Designing a minibinder for peptide deformylase

How can a small protein grip a surface that is part oily and part polar? This site on peptide deformylase sets helical leucines among glutamines, beside a short loop and neighbouring strands. A partner has to cover the nonpolar atoms while replacing the hydrogen bonds that buried polar groups would otherwise make with water.

Target sequence: MILPIVGYGADVLRKVGAPVERTTAGLQQLIEDMRATLINARGAGLAAPQVNRSLQLFLIETPDHTGVFINPRILHYSADLVTDSEGCLSIPGITQQVSRSNTVQVTWQDEAFHEHSGTFHGETARAIQHEYDHLQGKLYLDRISALQRQLLKNKLQSVLKRKVKAPYPMVWA

Starting binder, 68 residues: QISEADLDEEFLRRAFKKFKEKTGGDFKGSLEDFLKLLAEHVKRVANPASKAEVVEEIKKLLKKMGFQ

The predicted pose of the binder on its target:
Amino acid sequence: MILPIVGYGADVLRKVGAPVERTTAGLQQLIEDMRATLINARGAGLAAPQVNRSLQLFLIETPDHTGVFINPRILHYSADLVTDSEGCLSIPGITQQVSRSNTVQVTWQDEAFHEHSGTFHGETARAIQHEYDHLQGKLYLDRISALQRQLLKNKLQSVLKRKVKAPYPMVWA
Amino acid sequence: QISEADLDEEFLRRAFKKFKEKTGGDFKGSLEDFLKLLAEHVKRVANPASKAEVVEEIKKLLKKMGFQ
């Protein structure tokens, strides 16, 4: 089922997600619905808070990696930073240049709760950091400069007032 | 710290006017405050090694934003 994506301004986007357990209610159905929702929206990733579930869970869909990340932890952020464009499904119609680590070392569980460890680079590393922020109640808007924030004010107010339409279902606060 | 003297004053005044227009008049700061925003931004995205490099990155930024 395609789930509505939670829009910027909703409280759930600012919460730290709860750990996921094998007994988490409806977990398998949530993962399947998030997968369908992400593909329909043509995004690079989707975090559970964005579908109104405050959980430590996100999905990645980049050219280099497709996967489910349960209870992820970023153990290392490389010192080399790359600035590139980011958008967010919860903030339609806005993209900004964001500086992030080029490489991350991550631990996570898959859908069967098997433990994994891996090192990711480039676009996939960026997507993981972006989705990991959602699990910590952070948005890429927290990582832009004051200049960018000044220039973005009017566009962001339009999003908050629901004046921007997205090509996928959304729910707003 | 970057000042008006580090840049072409007339170019900077035109850029500041354009910036205020783009922000819809919401920016209440001075030209000096605008310069601080530019410097913070280029330091964040370009990590320049010197004051001269900060000035050059600011010039590139202003051209890219269409303030020329």

Every structure and binding effect described here was computed, not measured. In the starting model, binder F19, L37, L38 and H41 surrounded target L147, while binder E40, H41 and R44 met the target loop at S145. Each design was built on the best design so far, and its edits were kept only if the prediction improved.

1. With V45N, predicted binding to the target rose. Binder V45, in helix 2, had rested against target T83. Asparagine kept that contact and added a hydrogen bond through its own backbone, so the gain may reflect a better seating of the main chain. V45N was carried forward.

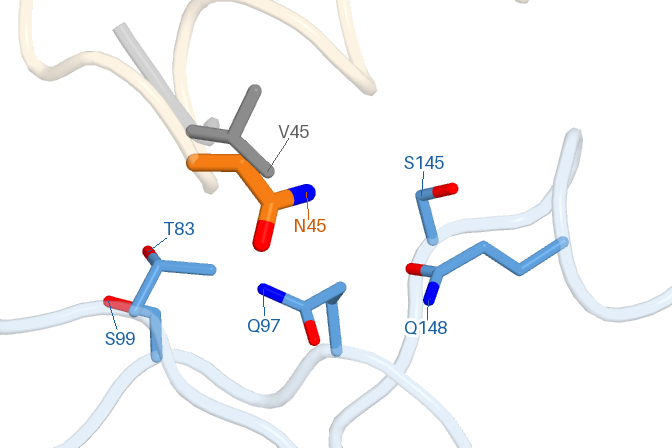
V45N near target T83, Q97 and S99, with the old side chain gray, the new one orange and target residues blue. Only one of the repeated predictions is pictured each time, with dashes for its possible hydrogen bonds; the discussion ignores those that don't recur across predictions.

2. After F19R+F27Y+L38S+E40R, the computed affinity was far lower. Binder F19 and L38 had covered target L147, and E40 had hydrogen-bonded to the backbone of target A146. The variant had no reliable placement. Putting polar groups around a leucine was a plausible cause, though no edit was isolated.

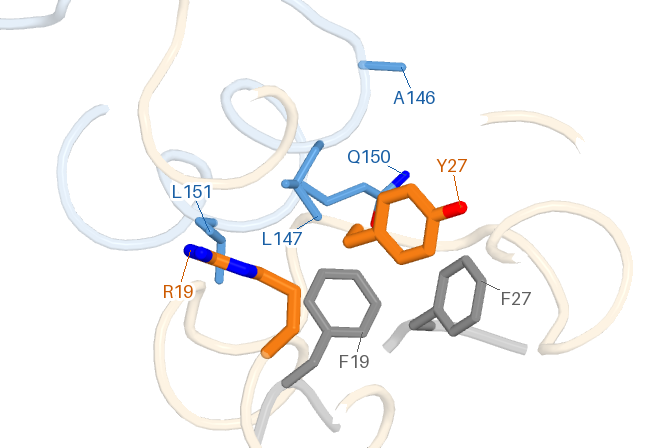
F19R and F27Y overlaid on the earlier pose, near target L147, Q150 and L151.

3. For the binder carrying D26T, the modelled association was disfavored relative to the best design so far. Binder D26, in a loop, had no lasting contact with the target, and threonine only grazed target K153. Losing a negative charge near that lysine may have mattered, but the contacts did not explain the drop.

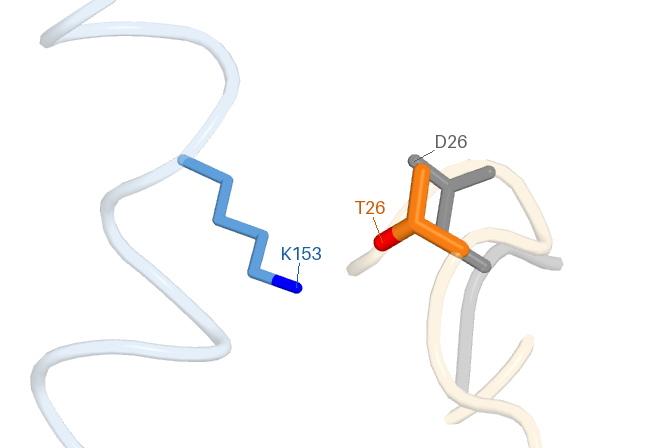
D26T beside target K153.

4. When the binder took on R44L, its predicted engagement was severely impaired. R44, in helix 2, had lain along target I144 and S145, bonding to the backbone of target R143 and, through its own backbone, to target S99. Leucine left the binding position uncertain, perhaps because a shorter, branched side chain could not follow the loop.

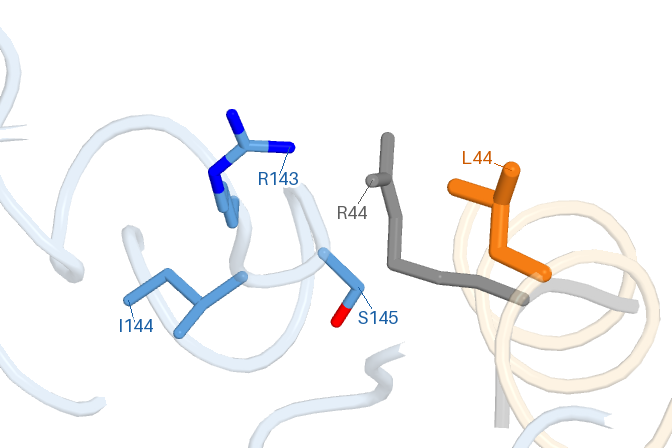
R44L overlaid on the earlier pose, near target R143, I144 and S145.

5. With K22D+F27A+E40K+L61E, modelled binding dropped sharply. Binder K22 had leaned on target L151 and E40 had bonded to target A146, while binder F27 and L61 brushed target Q150 and L147, respectively. No dependable complex emerged. Carboxylates near the target's leucines and the charge reversal at position 40 were both possible causes.

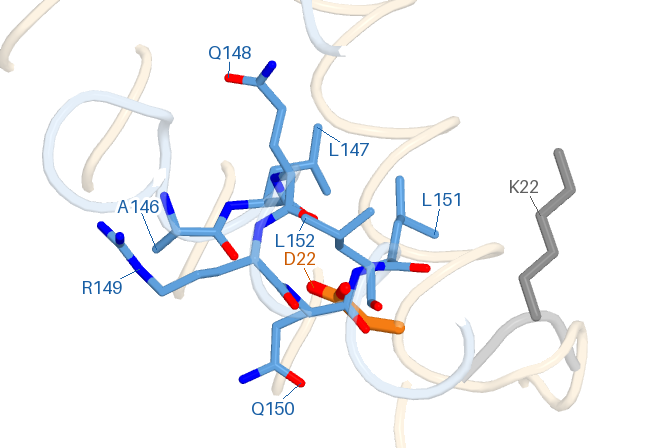
K22D overlaid on the earlier pose, near target L147, Q150 and L151.

6. After F19I+F27R+L37V+L61I, the expected affinity was much lower. Binder F19 had spanned target L147, Q150 and L151, and binder L37 had covered target A146 and L147. The new contacts could not be established. Apart from F27R, the edits stayed hydrophobic, so either shape mattered as well as oiliness or the new charge was disruptive.

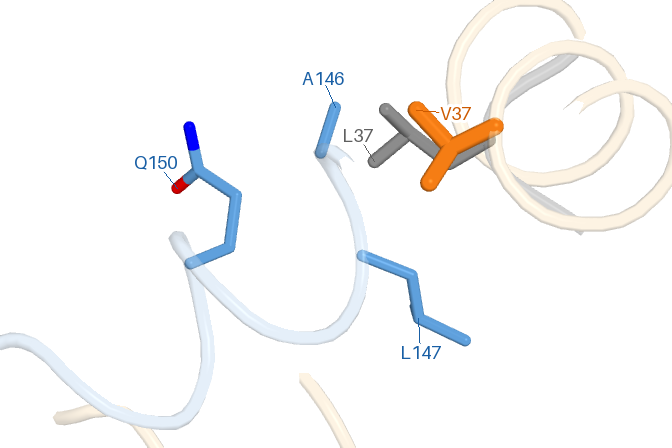
L37V overlaid on the earlier pose, near target A146, L147 and Q150.

7. For the binder carrying F19L+T23A+L37M+H41N, the predicted association was strongly disfavored. Binder H41 had hydrogen-bonded to target S145 while lying against L147 and Q148, and binder F19, T23 and L37 had lined the target helix. The model found no convincing arrangement. Smaller side chains at 19, 23 and 41 may have left gaps.

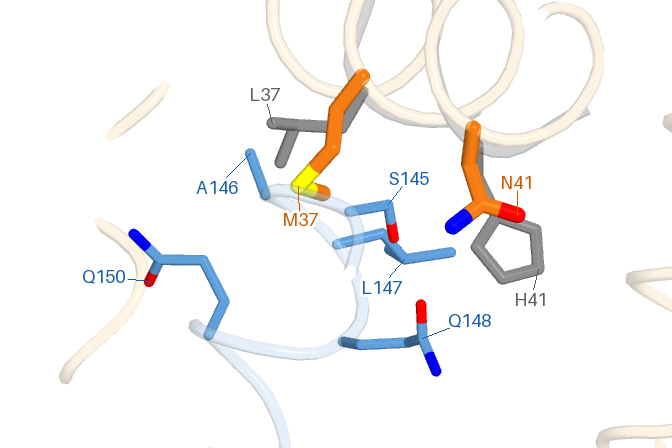
H41N and L37M overlaid on the earlier pose, near target S145, L147 and Q148.

8. When the binder took on F19L+L37F+R44Q+L61I, its computed engagement was greatly weakened. These edits reshaped the side chains around target L147 and removed the arginine that had followed the target loop. With no trustworthy structure for the variant, the two effects could not be separated.

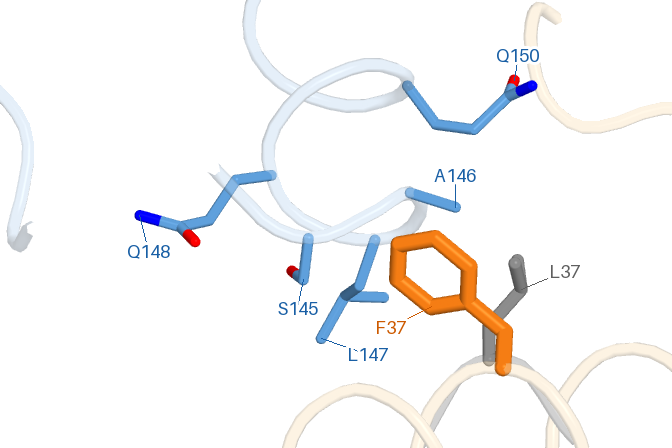
L37F overlaid on the earlier pose, near target A146, L147 and Q150.

9. With T23I+L38E+E40M+H41F, predicted binding fell steeply. Binder T23 had touched target Q150, and binder L38 target L147. The new placement was unresolved, but methionine and phenylalanine side chains could hardly replace the hydrogen bonds from E40 and H41 to target A146 and S145. A charge at 38 may have added to the cost.

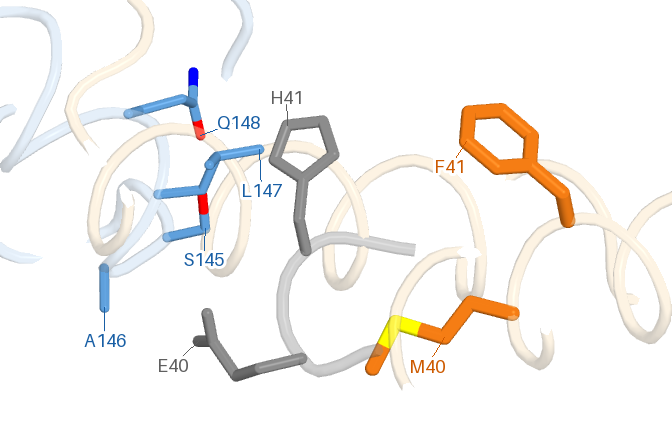
H41F and E40M overlaid on the earlier pose, near target S145, A146 and L147.

10. After R44Q alone, the modelled affinity was far lower. Glutamine kept the bond to the backbone of target R143 and the contact with S145, but lost target I144 and S99. Binder E40 also let go of target S145 and A146. The R143 bond was apparently not enough to hold this part of helix 2 in place.

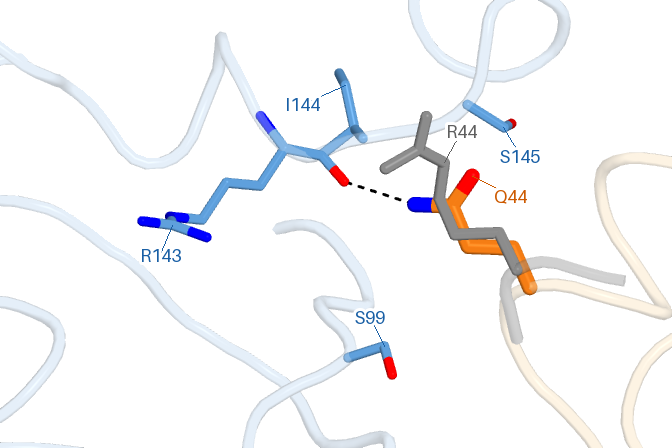
R44Q with target S99, R143, I144 and S145.

11. For the binder carrying only L37F, the computed association was heavily disfavored. Leucine, in helix 2, had fitted against target A146 and L147, whereas phenylalanine gave no credible bound structure. Both are hydrophobic, which suggested that the space was too tight for a rigid ring.

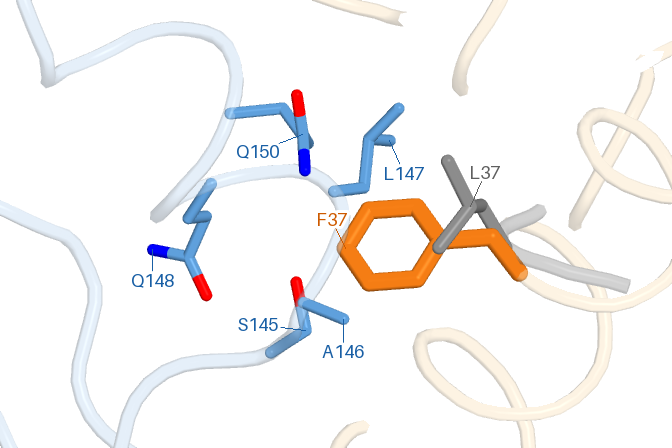
L37F overlaid on the earlier pose, near target S145, A146 and L147.

12. When the binder took on E40D, its expected engagement was badly impaired. Glutamate, in helix 2, had reached across target S145 to the backbone of A146, and the variant could not be placed with confidence. Aspartate has the same charge but is one carbon shorter, so reach probably mattered.

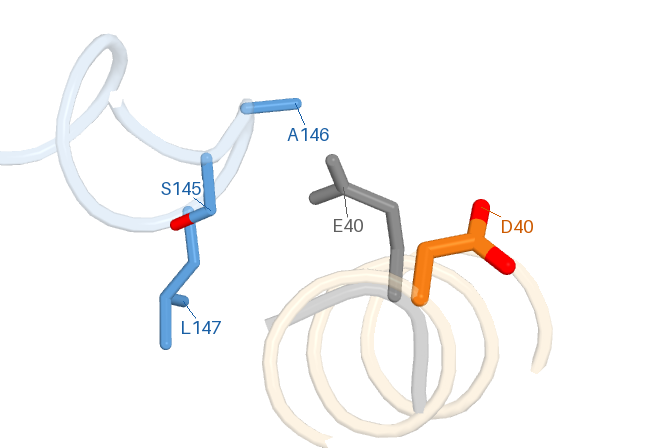
E40D overlaid on the earlier pose, near target S145, A146 and L147.

13. With F11K+D26T+R44M+N47H, modelled binding rose. In a binder loop, N47 had made no stable contact, but H47 lay against target L81 and hydrogen-bonded to T83. Binder M44 gave up the bond to target R143 yet kept I144, S145 and S99, perhaps because methionine resembles arginine's flexible, nonpolar stem. Binder position 11 stayed off the target, and T26, unfavorable alone, again skimmed target K153. No single edit could be credited, and all four were carried forward.

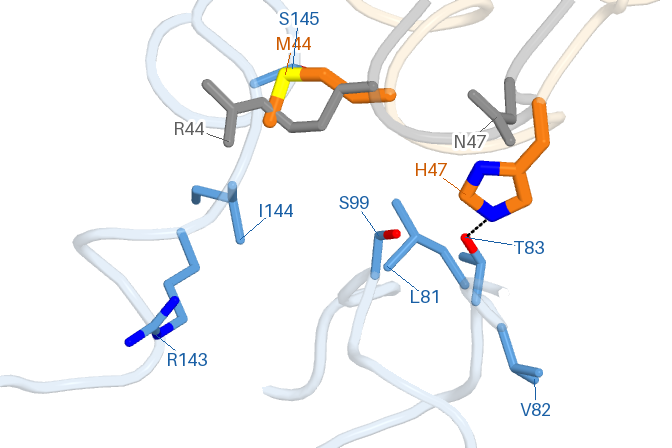
R44M and N47H near target L81, T83, S99, I144 and S145.

14. After V54A+V55I+K64W+M65L, the predicted affinity was higher. None of these helix 3 positions had held a steady target contact in the best design so far. Now W64 and L65 lightly touched target L151, and binder L61 settled against target L147, while A54 and I55 remained outside the interface. The helix may have repacked closer to the target's leucines. All four edits were kept.

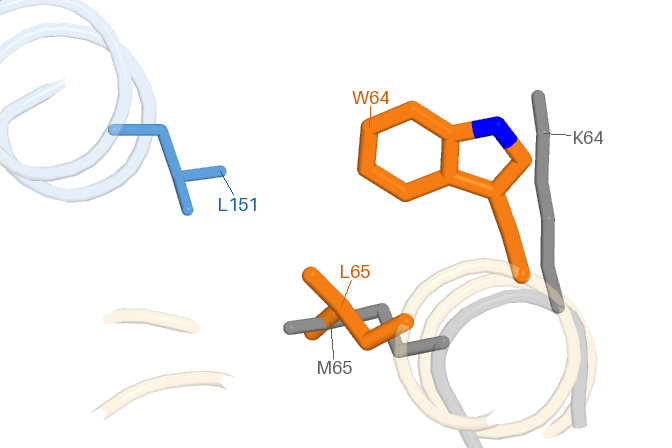
M65L and K64W beside target L151.

15. For the binder carrying F19I+T26E+L37F+H41M, the modelled association was strongly disfavored. Binder F19, L37 and H41 had enclosed target L147, while T26 had only brushed target K153. No clear binding position remained. L37F had already been costly alone, and removing the histidine that bonded to target S145 may have compounded it.

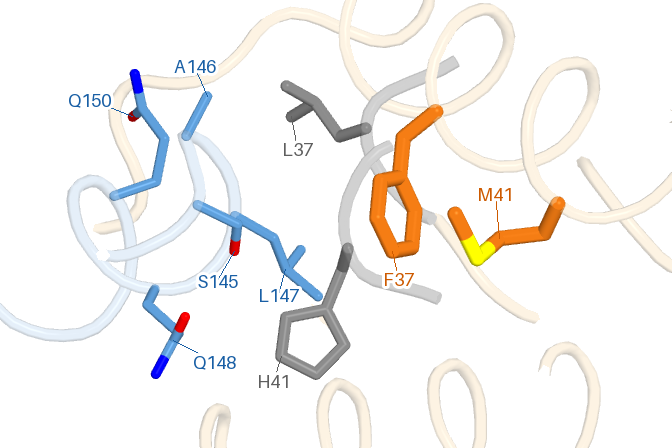
L37F and H41M overlaid on the earlier pose, near target S145, A146 and L147.

16. When the binder took on K22R+M44F+N45E+L65F, its predicted engagement was greatly impaired. F44 lay along target R143, I144 and S145, and F65 pressed more closely on target L151, though R22 loosened there. The backbone bonds from binder 44 to target S99 and from binder 45 to target T83 disappeared, as did a bond that binder H47 had by then formed with S99. The added packing apparently could not make up for these losses.

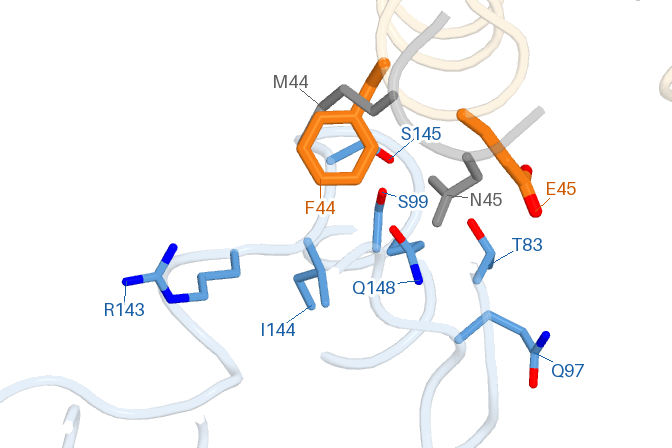
M44F and N45E near target T83, Q97, S99, R143 and I144.

The overall best was design 14, carrying F11K+D26T+R44M+V45N+N47H+V54A+V55I+K64W+M65L. It was predicted to bind far better than the start, with a confidently modelled interface.

Final sequence: QISEADLDEEKLRRAFKKFKEKTGGTFKGSLEDFLKLLAEHVKMNAHPASKAEAIEEIKKLLKWLGFQ

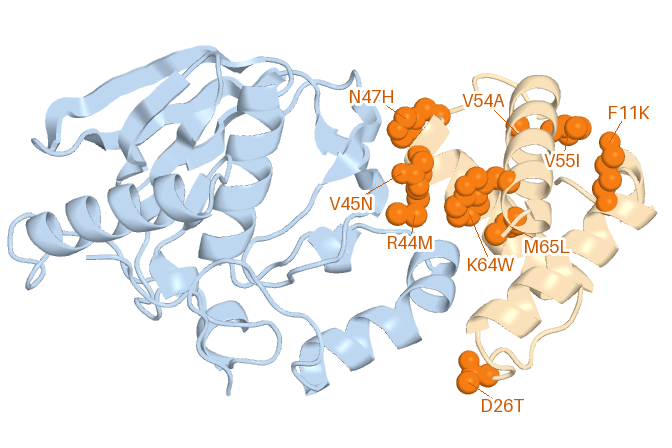
The final complex, with the target pale blue, the binder pale orange and side chains changed from the start as orange spheres.

The predictions favored a closely fitted nonpolar cover for target L147 and L151, built from binder F19, L37, L38, L61 and the stem of K22. Beside it they favored polar groups with the right reach: glutamate at binder 40 for the backbone of target A146, and histidine at 41 for target S145. Of these positions, only 37 and 40 were tested alone.

At binder 44, they favored a long, flexible side chain, arginine or methionine, lying against target I144 while its backbone bonded to S99. Toward the target strands, asparagine at binder 45 helped at T83, and histidine at 47 reached L81 as part of an improved design.

The changes to avoid, by these predictions, were a ring at binder 37, a shorter acid at 40, and leucine or glutamine at 44. Every design that replaced several of the original contact residues at once also fared far worse, while the gains came with new contacts around the rim of that core.